# Editing a minibinder against immunity protein Imm1

The target is immunity protein Imm1 from Intrasporangiaceae, and the sequence used here may be a single domain of it.

Target sequence: MGETWSMLDDERTLDGTEAAALVSAHVDGGRLTTYFQSDRGRLLTVVSNGVRAMVVLMDGAGDAGEHAVSPGAAGSSDGYVLENGQVDTYEDSDTIPLADAVAAVRSIIDDGGPPSGASWSVDR

The site combines strand residues (Y35, Q37, L43, T45, V47, V56, M58, L82, Q86, D88 and Y90) with loop residues (L8, A61, G62, E83 and N84). It offers a largely nonpolar surface alongside several polar and acidic side chains.

The binder is a 66-residue minibinder.

Starting design: MRRRRKMSEFEAIRELAEAVAKEKGRVPAEAYLPILLFIEEYLPAFDDDVTPEDLLELYEEYLKSR

Here is the predicted structure of the unmutated complex.
């Protein structure tokens, strides 16, 4: 069962290495959001502030989904910019370091789910 | 120019995102991709006189259908 993933508005199929590189390159270039969709209808959203990311995985457009968490992290960080220019502040416990987000993107696309040992909150 | 024109894709995305933000206080991080997908798929099928309130209503129905 081969699920395939692409970036929004791009029909080209990506593997996890390519998708992870796109997230990193976008953030390095000042583009703080990256969206992926699969041929099964799954949606993957990455919103970064340059050092951390909110990462949301959904089974479809109507799904509340699940998001990556950092258990025990205290405080909040700002500077998360959505595609519409909205600037958000998220609790650090509801986000992960950017390097971990890049690894999560790779794992989701290549292996179908987050890395072993990663912490996620089921929001559905 | 006074005649109605159909919203562009960019305008429709912006109007729907603003309507969601008005209802929820802000656009949730996970909501923007569904907004984009809805508009891309369905805007071409809408009448020239669709309003932002119409968009929000249709979007909410779209989410229920998944």
């Amino acid at each position: 069962m081969g699920e395939t993933w692409s970036m929004l508005d791009d029909e080209r199929t990506l593997d996890g290495t390519e998708a992870a590189a796109l997230v990193s390159a976008h953030v390095d270039g000042g583009r703080l959001t990256t969206y992926f969709q699969s041929d099964r209808g799954r949606l993957l959203t990455v919103v970064s502030n340059g050092v951390r990311a909110m990462v949301v995985l959904m089974d479809g457009a109507g799904d509340a989904g699940e998001h990556a968490v950092s258990p025990g992290a205290a405080g909040s960080s700002d500077g998360y910019v959505l595609e519409n220019g909205q600037v958000d502040t998220y609790e650090d416990s509801d986000t992960i370091p950017l390097a971990d987000a890049v690894a999560a993107v790779r794992s989701i696309i290549d292996d179908g789910g987050p890395p072993s040992g990663a912490s996620w909150s089921v929001d559905r | 120019m006074r005649r109605r024109r159909k919203m562009s894709e960019f305008e429709a995305i912006r109007e729907l995102a603003e309507a969601v933000a008005k209802e929820k206080g802000r656009v949730p991080a996970e909501a923007y991709l569904p907004i984009l997908l809805f508009i891309e798929e369905y805007l071409p099928a809408f009448d020239d006189d669709v309003t932002p309130e119409d968009l929000l209503e249709l979007y909410e129905e779209y989410l229920k259908s998944r």

Its helix 2 lies against target L8, Y35, L43, V56 and M58. The preceding loop reaches target L82, Q86 and D88, while the end of helix 3 meets target A61 and G62.

All structures and binding outcomes here come from computational prediction, not from measurement. Each step edits the incumbent, the best design so far, and is compared with it.

## Step 1: A29N

Predicted binding is weaker with A29N. In helix 2, binder A29 only grazes target T45, V47, M54, L82 and Y90, whereas asparagine settles against M54 and Y90. The closer contact brings no benefit, perhaps because a polar amide gives up water to enter mostly nonpolar surroundings. The starting design remains the incumbent.

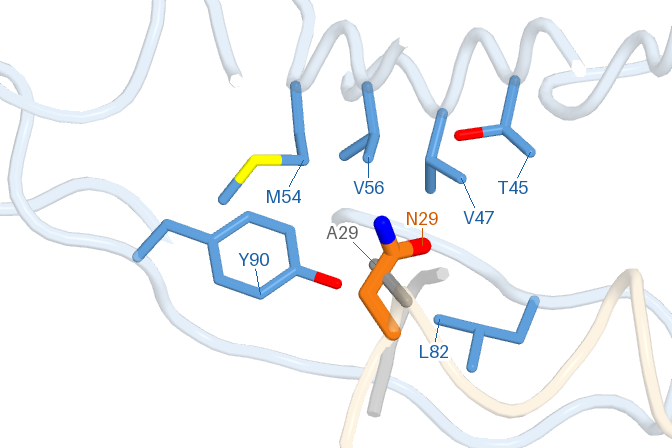
A29N beside target T45, V47, M54, V56, L82 and Y90, with the old side chain gray, the new one orange and target residues blue. The close-ups each come from a single predicted structure, whose polar contacts are dashed; the text follows the consensus of the predictions, so the two can differ.

## Step 2: R26V and L33Y

Together, R26V and L33Y rank far worse. In the incumbent, binder loop residue R26 lies against target Q86 and forms a salt bridge with D88, while binder L33, in helix 2, rests on target L8, Y35 and L43. The variant cannot be placed reliably, so its contacts are unknown. Valine cannot keep the salt bridge and tyrosine may crowd the leucine's space, but their effects cannot be separated. Both are dropped.

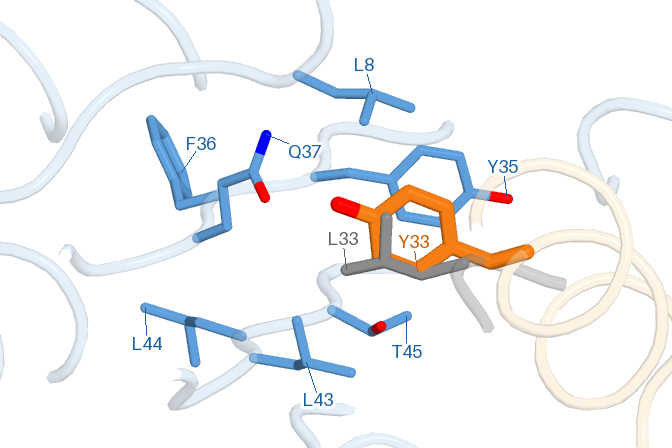
L33Y laid onto the earlier design's pose, near target L8, Y35, Q37, L43 and T45.

## Step 3: L33A and L63E

The combination of L33A and L63E is predicted to destabilize the complex greatly, and no dependable binding arrangement emerges. Alanine shortens the binder side chain facing target L8, Y35 and L43. Glutamate puts a charge in helix 3 where binder L63 covered target A61 and G62, neither of which offers an opposite charge. Either edit, or the two together, could be responsible, and the incumbent stands.

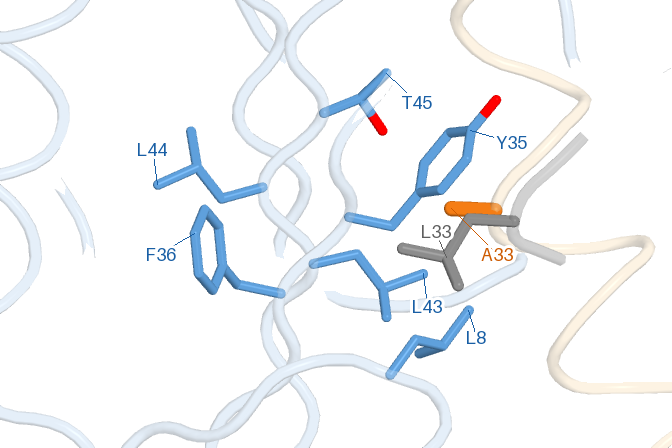
L33A near target L8, Y35, L43 and T45.

## Step 4: R26S and L36E

Pairing R26S with L36E makes predicted binding much weaker. Serine lacks the reach and charge with which binder R26 engages target D88. In helix 2, binder L36 normally leans on target L8 and Y35, a nonpolar spot that probably suits a carboxylate poorly. With the variant's position uncertain, both explanations remain inferences, and neither edit is kept.

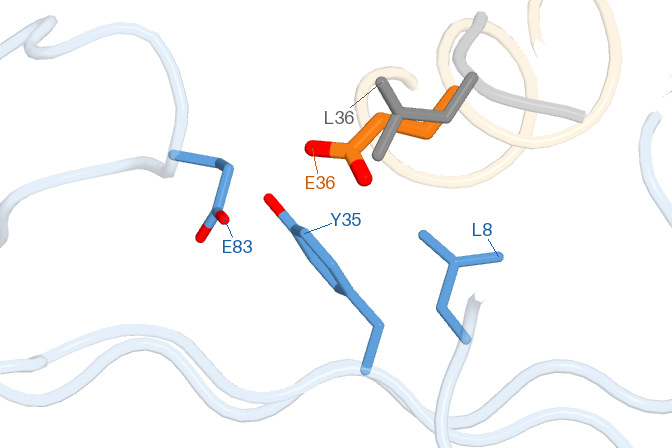
L36E near target L8, Y35 and E83.

## Step 5: L33I

L33I is predicted to be strongly deleterious. Binder I33 touches the same target residues as the leucine did, L8, Y35 and L43, so the contacts do not explain the loss. Isoleucine branches next to the backbone, which may fit this tight stretch of helix poorly. Matching size and hydrophobicity is not enough here, and leucine stays.

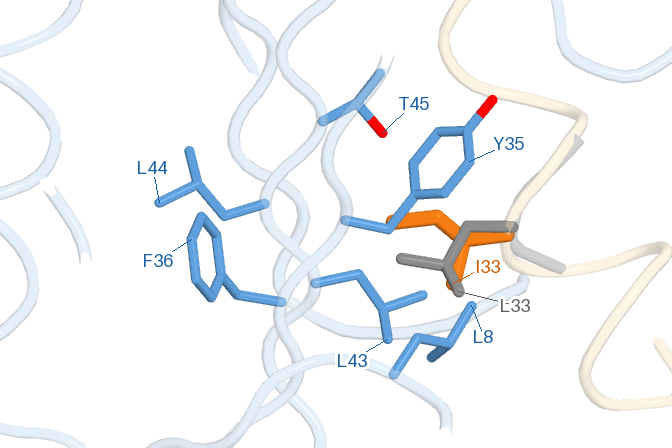
L33I beside target L8, Y35, L43 and T45.

## Step 6: A29I

With A29I, the design ranks far worse. Isoleucine turns the light touch of binder A29 into firm contact with target T45, V47 and V56, and binder P34 gains target M58. However, binder V27 loses target L82, and binder E30 loses target V56. The larger side chain seems to make room for itself at its neighbours' expense. The edit is discarded.

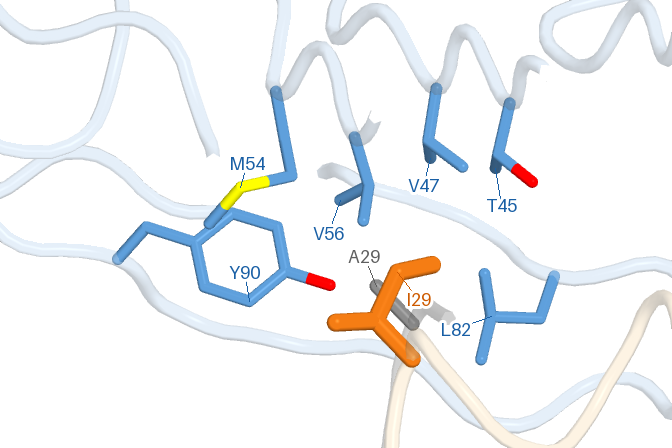
A29I among target T45, V47, M54, V56, L82 and Y90.

## Step 7: A29S

Predicted binding falls sharply with A29S. Serine sits against target Y90, while binder E30 loses contact with target M58. Since serine is scarcely larger than alanine, bulk alone cannot account for the results at this position. Taken with asparagine and isoleucine, it suggests a need for a side chain that is both small and nonpolar. Alanine is retained.

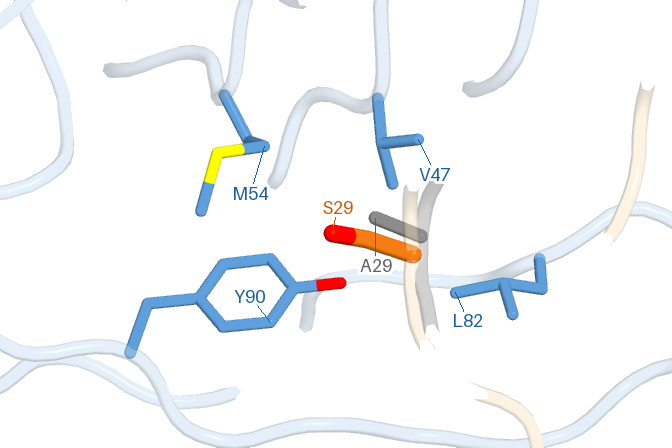
A29S beside target V47, M54, L82 and Y90.

## Step 8: L63Y and R66E

Introducing L63Y with R66E is predicted to destabilize the complex severely. In the incumbent, binder L63 covers target A61 and G62, and the terminal binder R66 also touches G62. The variant has no trustworthy placement. Tyrosine may be too bulky against this loop, and the reversed charge may be repelled by nearby target D63, but neither idea is tested alone. The incumbent is unchanged.

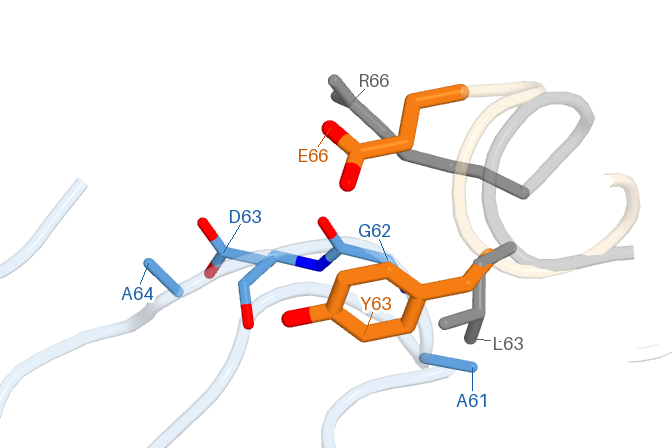
L63Y and R66E laid onto the earlier design's pose, near target A61, G62, D63 and A64.

## Step 9: R26N and P28Y

R26N and P28Y jointly rank much worse, leaving the binder's position on the target unresolved. Asparagine removes the charge that binder R26 pairs with target D88. Binder P28 only brushes target L82, but proline restricts the backbone and may hold this loop in shape. Either loss could matter, and neither edit is carried forward.

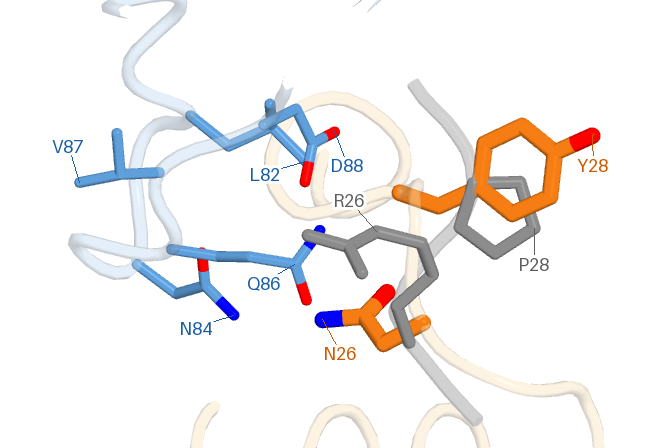
R26N and P28Y laid onto the earlier design's pose, near target L82, N84, Q86 and D88.

## Step 10: L36G and Y62P

The L36G and Y62P pair is predicted to be highly deleterious. Glycine removes the binder side chain that meets target L8 and Y35, and proline replaces the binder ring resting on target A61. Both new residues also tend to disrupt helices, so damage to the fold may explain why no convincing complex is modelled. Both edits are set aside.

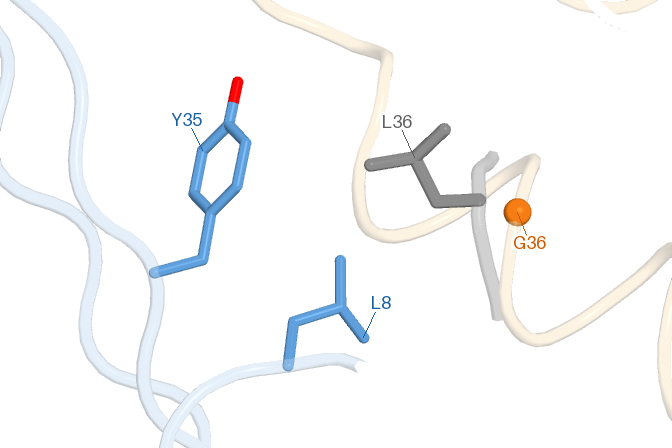
L36G laid onto the earlier design's pose, near target L8 and Y35.

## Step 11: Y59F

Predicted binding is stronger with Y59F. Binder position 59, in helix 3, makes no persistent contact with the target as either residue, so interface contacts do not explain the gain. Removing the hydroxyl may help the ring fit within the binder and steady the helices. The Y59F design becomes the incumbent.

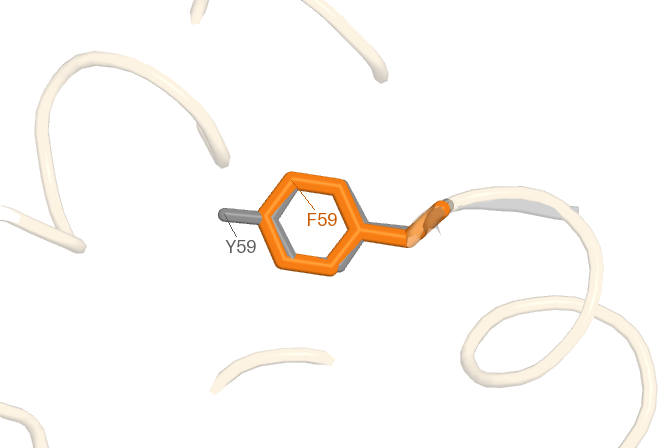
Y59F, with no target residue close enough to be drawn.

## Step 12: E30D

E30D ranks worse than the new incumbent. Binder E30, in helix 2, lies across target V56 and M58, whereas the shorter aspartate only skims these and A64. Binder P34 also loses target L43. Because the charge is unchanged, glutamate's value probably lies in its extra methylene, which covers nonpolar surface and holds the carboxylate farther out. Glutamate stays.

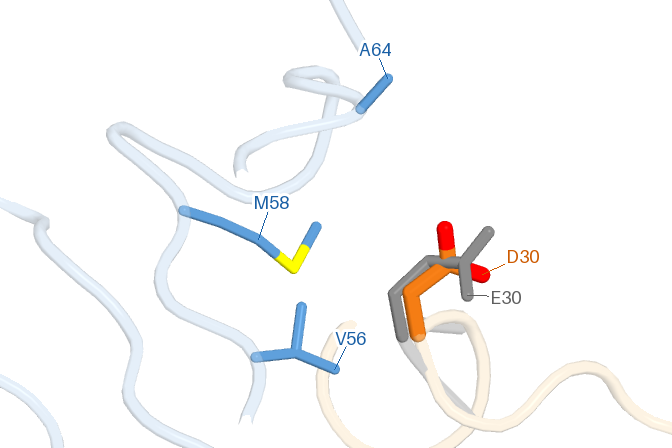
E30D near target V56, M58 and A64.

## Step 13: E40V

E40V is predicted to weaken binding considerably. Binder E40, in helix 2, sits near target D9, so removing its negative charge might seem helpful. Yet valine finds no lasting target contact, and the binder shifts on the site. Valine's poor fit to helices could contribute, though the contacts leave the cause open. The edit is not kept.

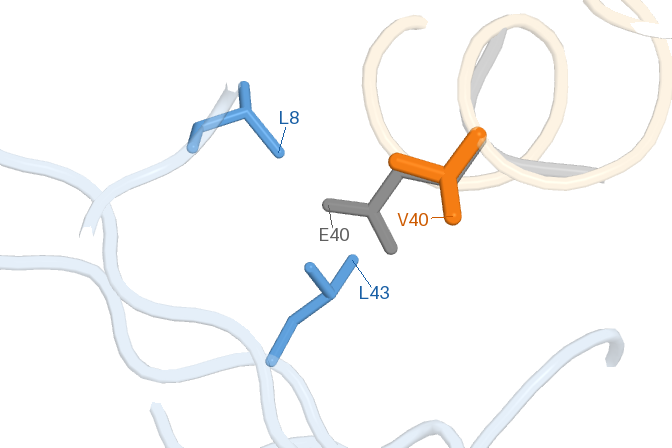
E40V near target L8 and L43, with the old binder laid onto the new pose.

## Step 14: L33A and L36Y

Combined, L33A and L36Y are predicted to stabilize the complex. Binder A33 keeps target L8 but gives up Y35 and L43, while binder Y36 keeps L8 and trades Y35 for D9. Elsewhere, binder V27 loses target L82, binder Y32 loses target N84, and binder E40 no longer sits close to the like charge of target D9.

A smaller residue and a larger one, a helical turn apart, may let the helix reseat and ease that repulsion. Neither edit can be credited alone, although the result shows that the alanine from step 3 is tolerated in this new context. Both edits join Y59F in the incumbent.

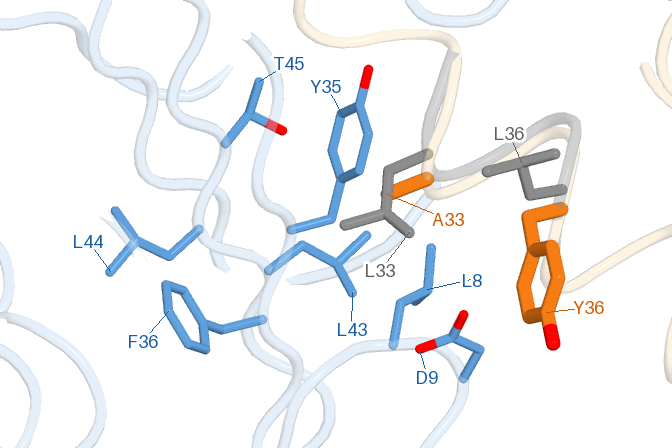
L33A and L36Y near target L8, D9, Y35, L43 and T45.

## Step 15: R26F and P34I

With R26F and P34I, the design ranks far worse and has no reliable bound arrangement. Phenylalanine cannot replace the salt bridge from binder R26 to target D88. Isoleucine changes both the side chain and the backbone constraints of binder P34, which nestles against target L43 and A61. Every variant lacking R26 has fared badly, but each carries a second edit, so the case for arginine is only suggestive. The incumbent holds.

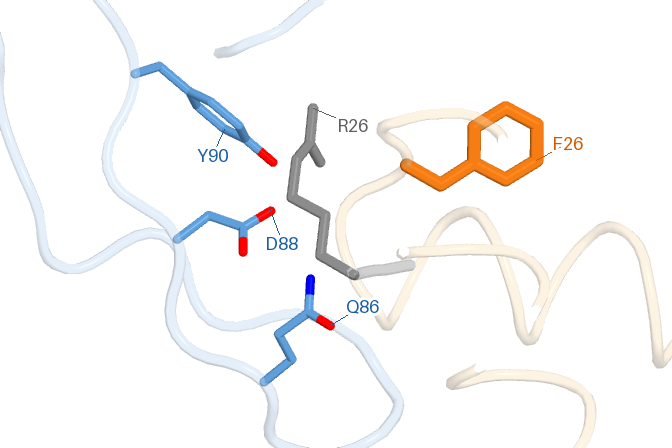
R26F laid onto the earlier design's pose, near target Q86, D88 and Y90.

## Step 16: Y32W and L58A

Y32W together with L58A is predicted to be beneficial. In helix 2, binder Y32 touches target L8, Y35 and E83, while tryptophan keeps Y35 and E83 and reaches N84 in place of L8. Binder A33 regains target Y35. Binder Y36 leaves target D9, meets Y35 and forms a hydrogen bond to E83.

The broader ring may help gather these side chains around target Y35 and E83. Binder position 58, in helix 3, stays clear of the target before and after, but an effect through the fold cannot be excluded. Both edits are carried forward.

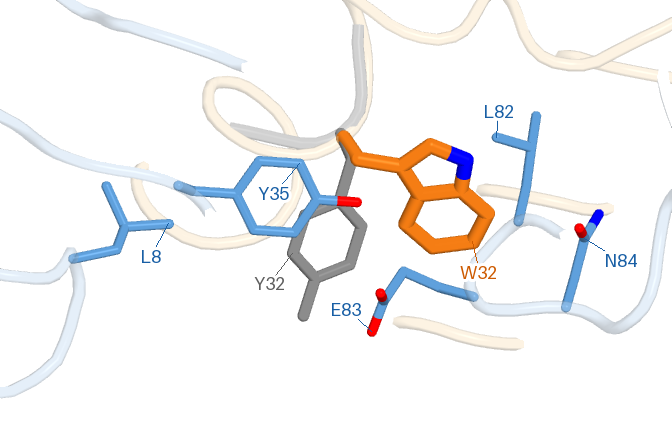
Y32W beside target L8, Y35, L82, E83 and N84.

## The resulting design

The best design overall carries Y32W, L33A, L36Y, L58A and Y59F. It ranks far better than the starting design, and its interface is predicted with confidence.

Final design: MRRRRKMSEFEAIRELAEAVAKEKGRVPAEAWAPIYLFIEEYLPAFDDDVTPEDLLEAFEEYLKSR

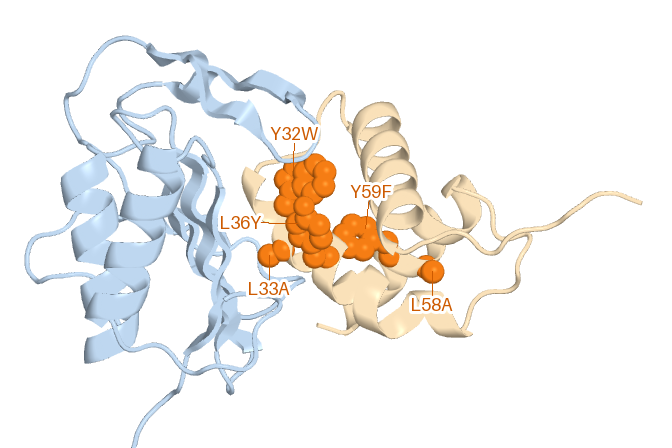
The whole final complex, with the target pale blue, the binder pale orange and the side chains that differ from the start as orange spheres.

## What the target wants from a binder

The predictions favor a helix 2 that covers target L8, Y35 and L43 with closely fitted nonpolar and aromatic side chains. Binder W32 spans target Y35, E83 and N84, and binder Y36 combines ring contact with a hydrogen bond to target E83. Binder A33, P34 and L37 complete this surface. The residues at 32, 33 and 36 all arrived in paired edits, so they are best treated as a set.

Nearby, the predictions favor small, nonpolar alanine at binder position 29 and the reach of glutamate at 30, across target V56 and M58. At one end of the interface, binder R26 supplies a positive charge for target D88, and the backbone of binder V27 hydrogen-bonds to target Q86. At the other, binder Y62, L63 and R66 cover the target loop around A61 and G62. Away from the interface, phenylalanine is preferred to tyrosine at binder position 59.

The clearest changes to avoid are polar or bulky residues at binder position 29, aspartate at 30, isoleucine at 33 and valine at 40. Paired edits also caution, less firmly, against removing R26, placing acids against nonpolar target surface, or introducing glycine and proline into the contacting helices.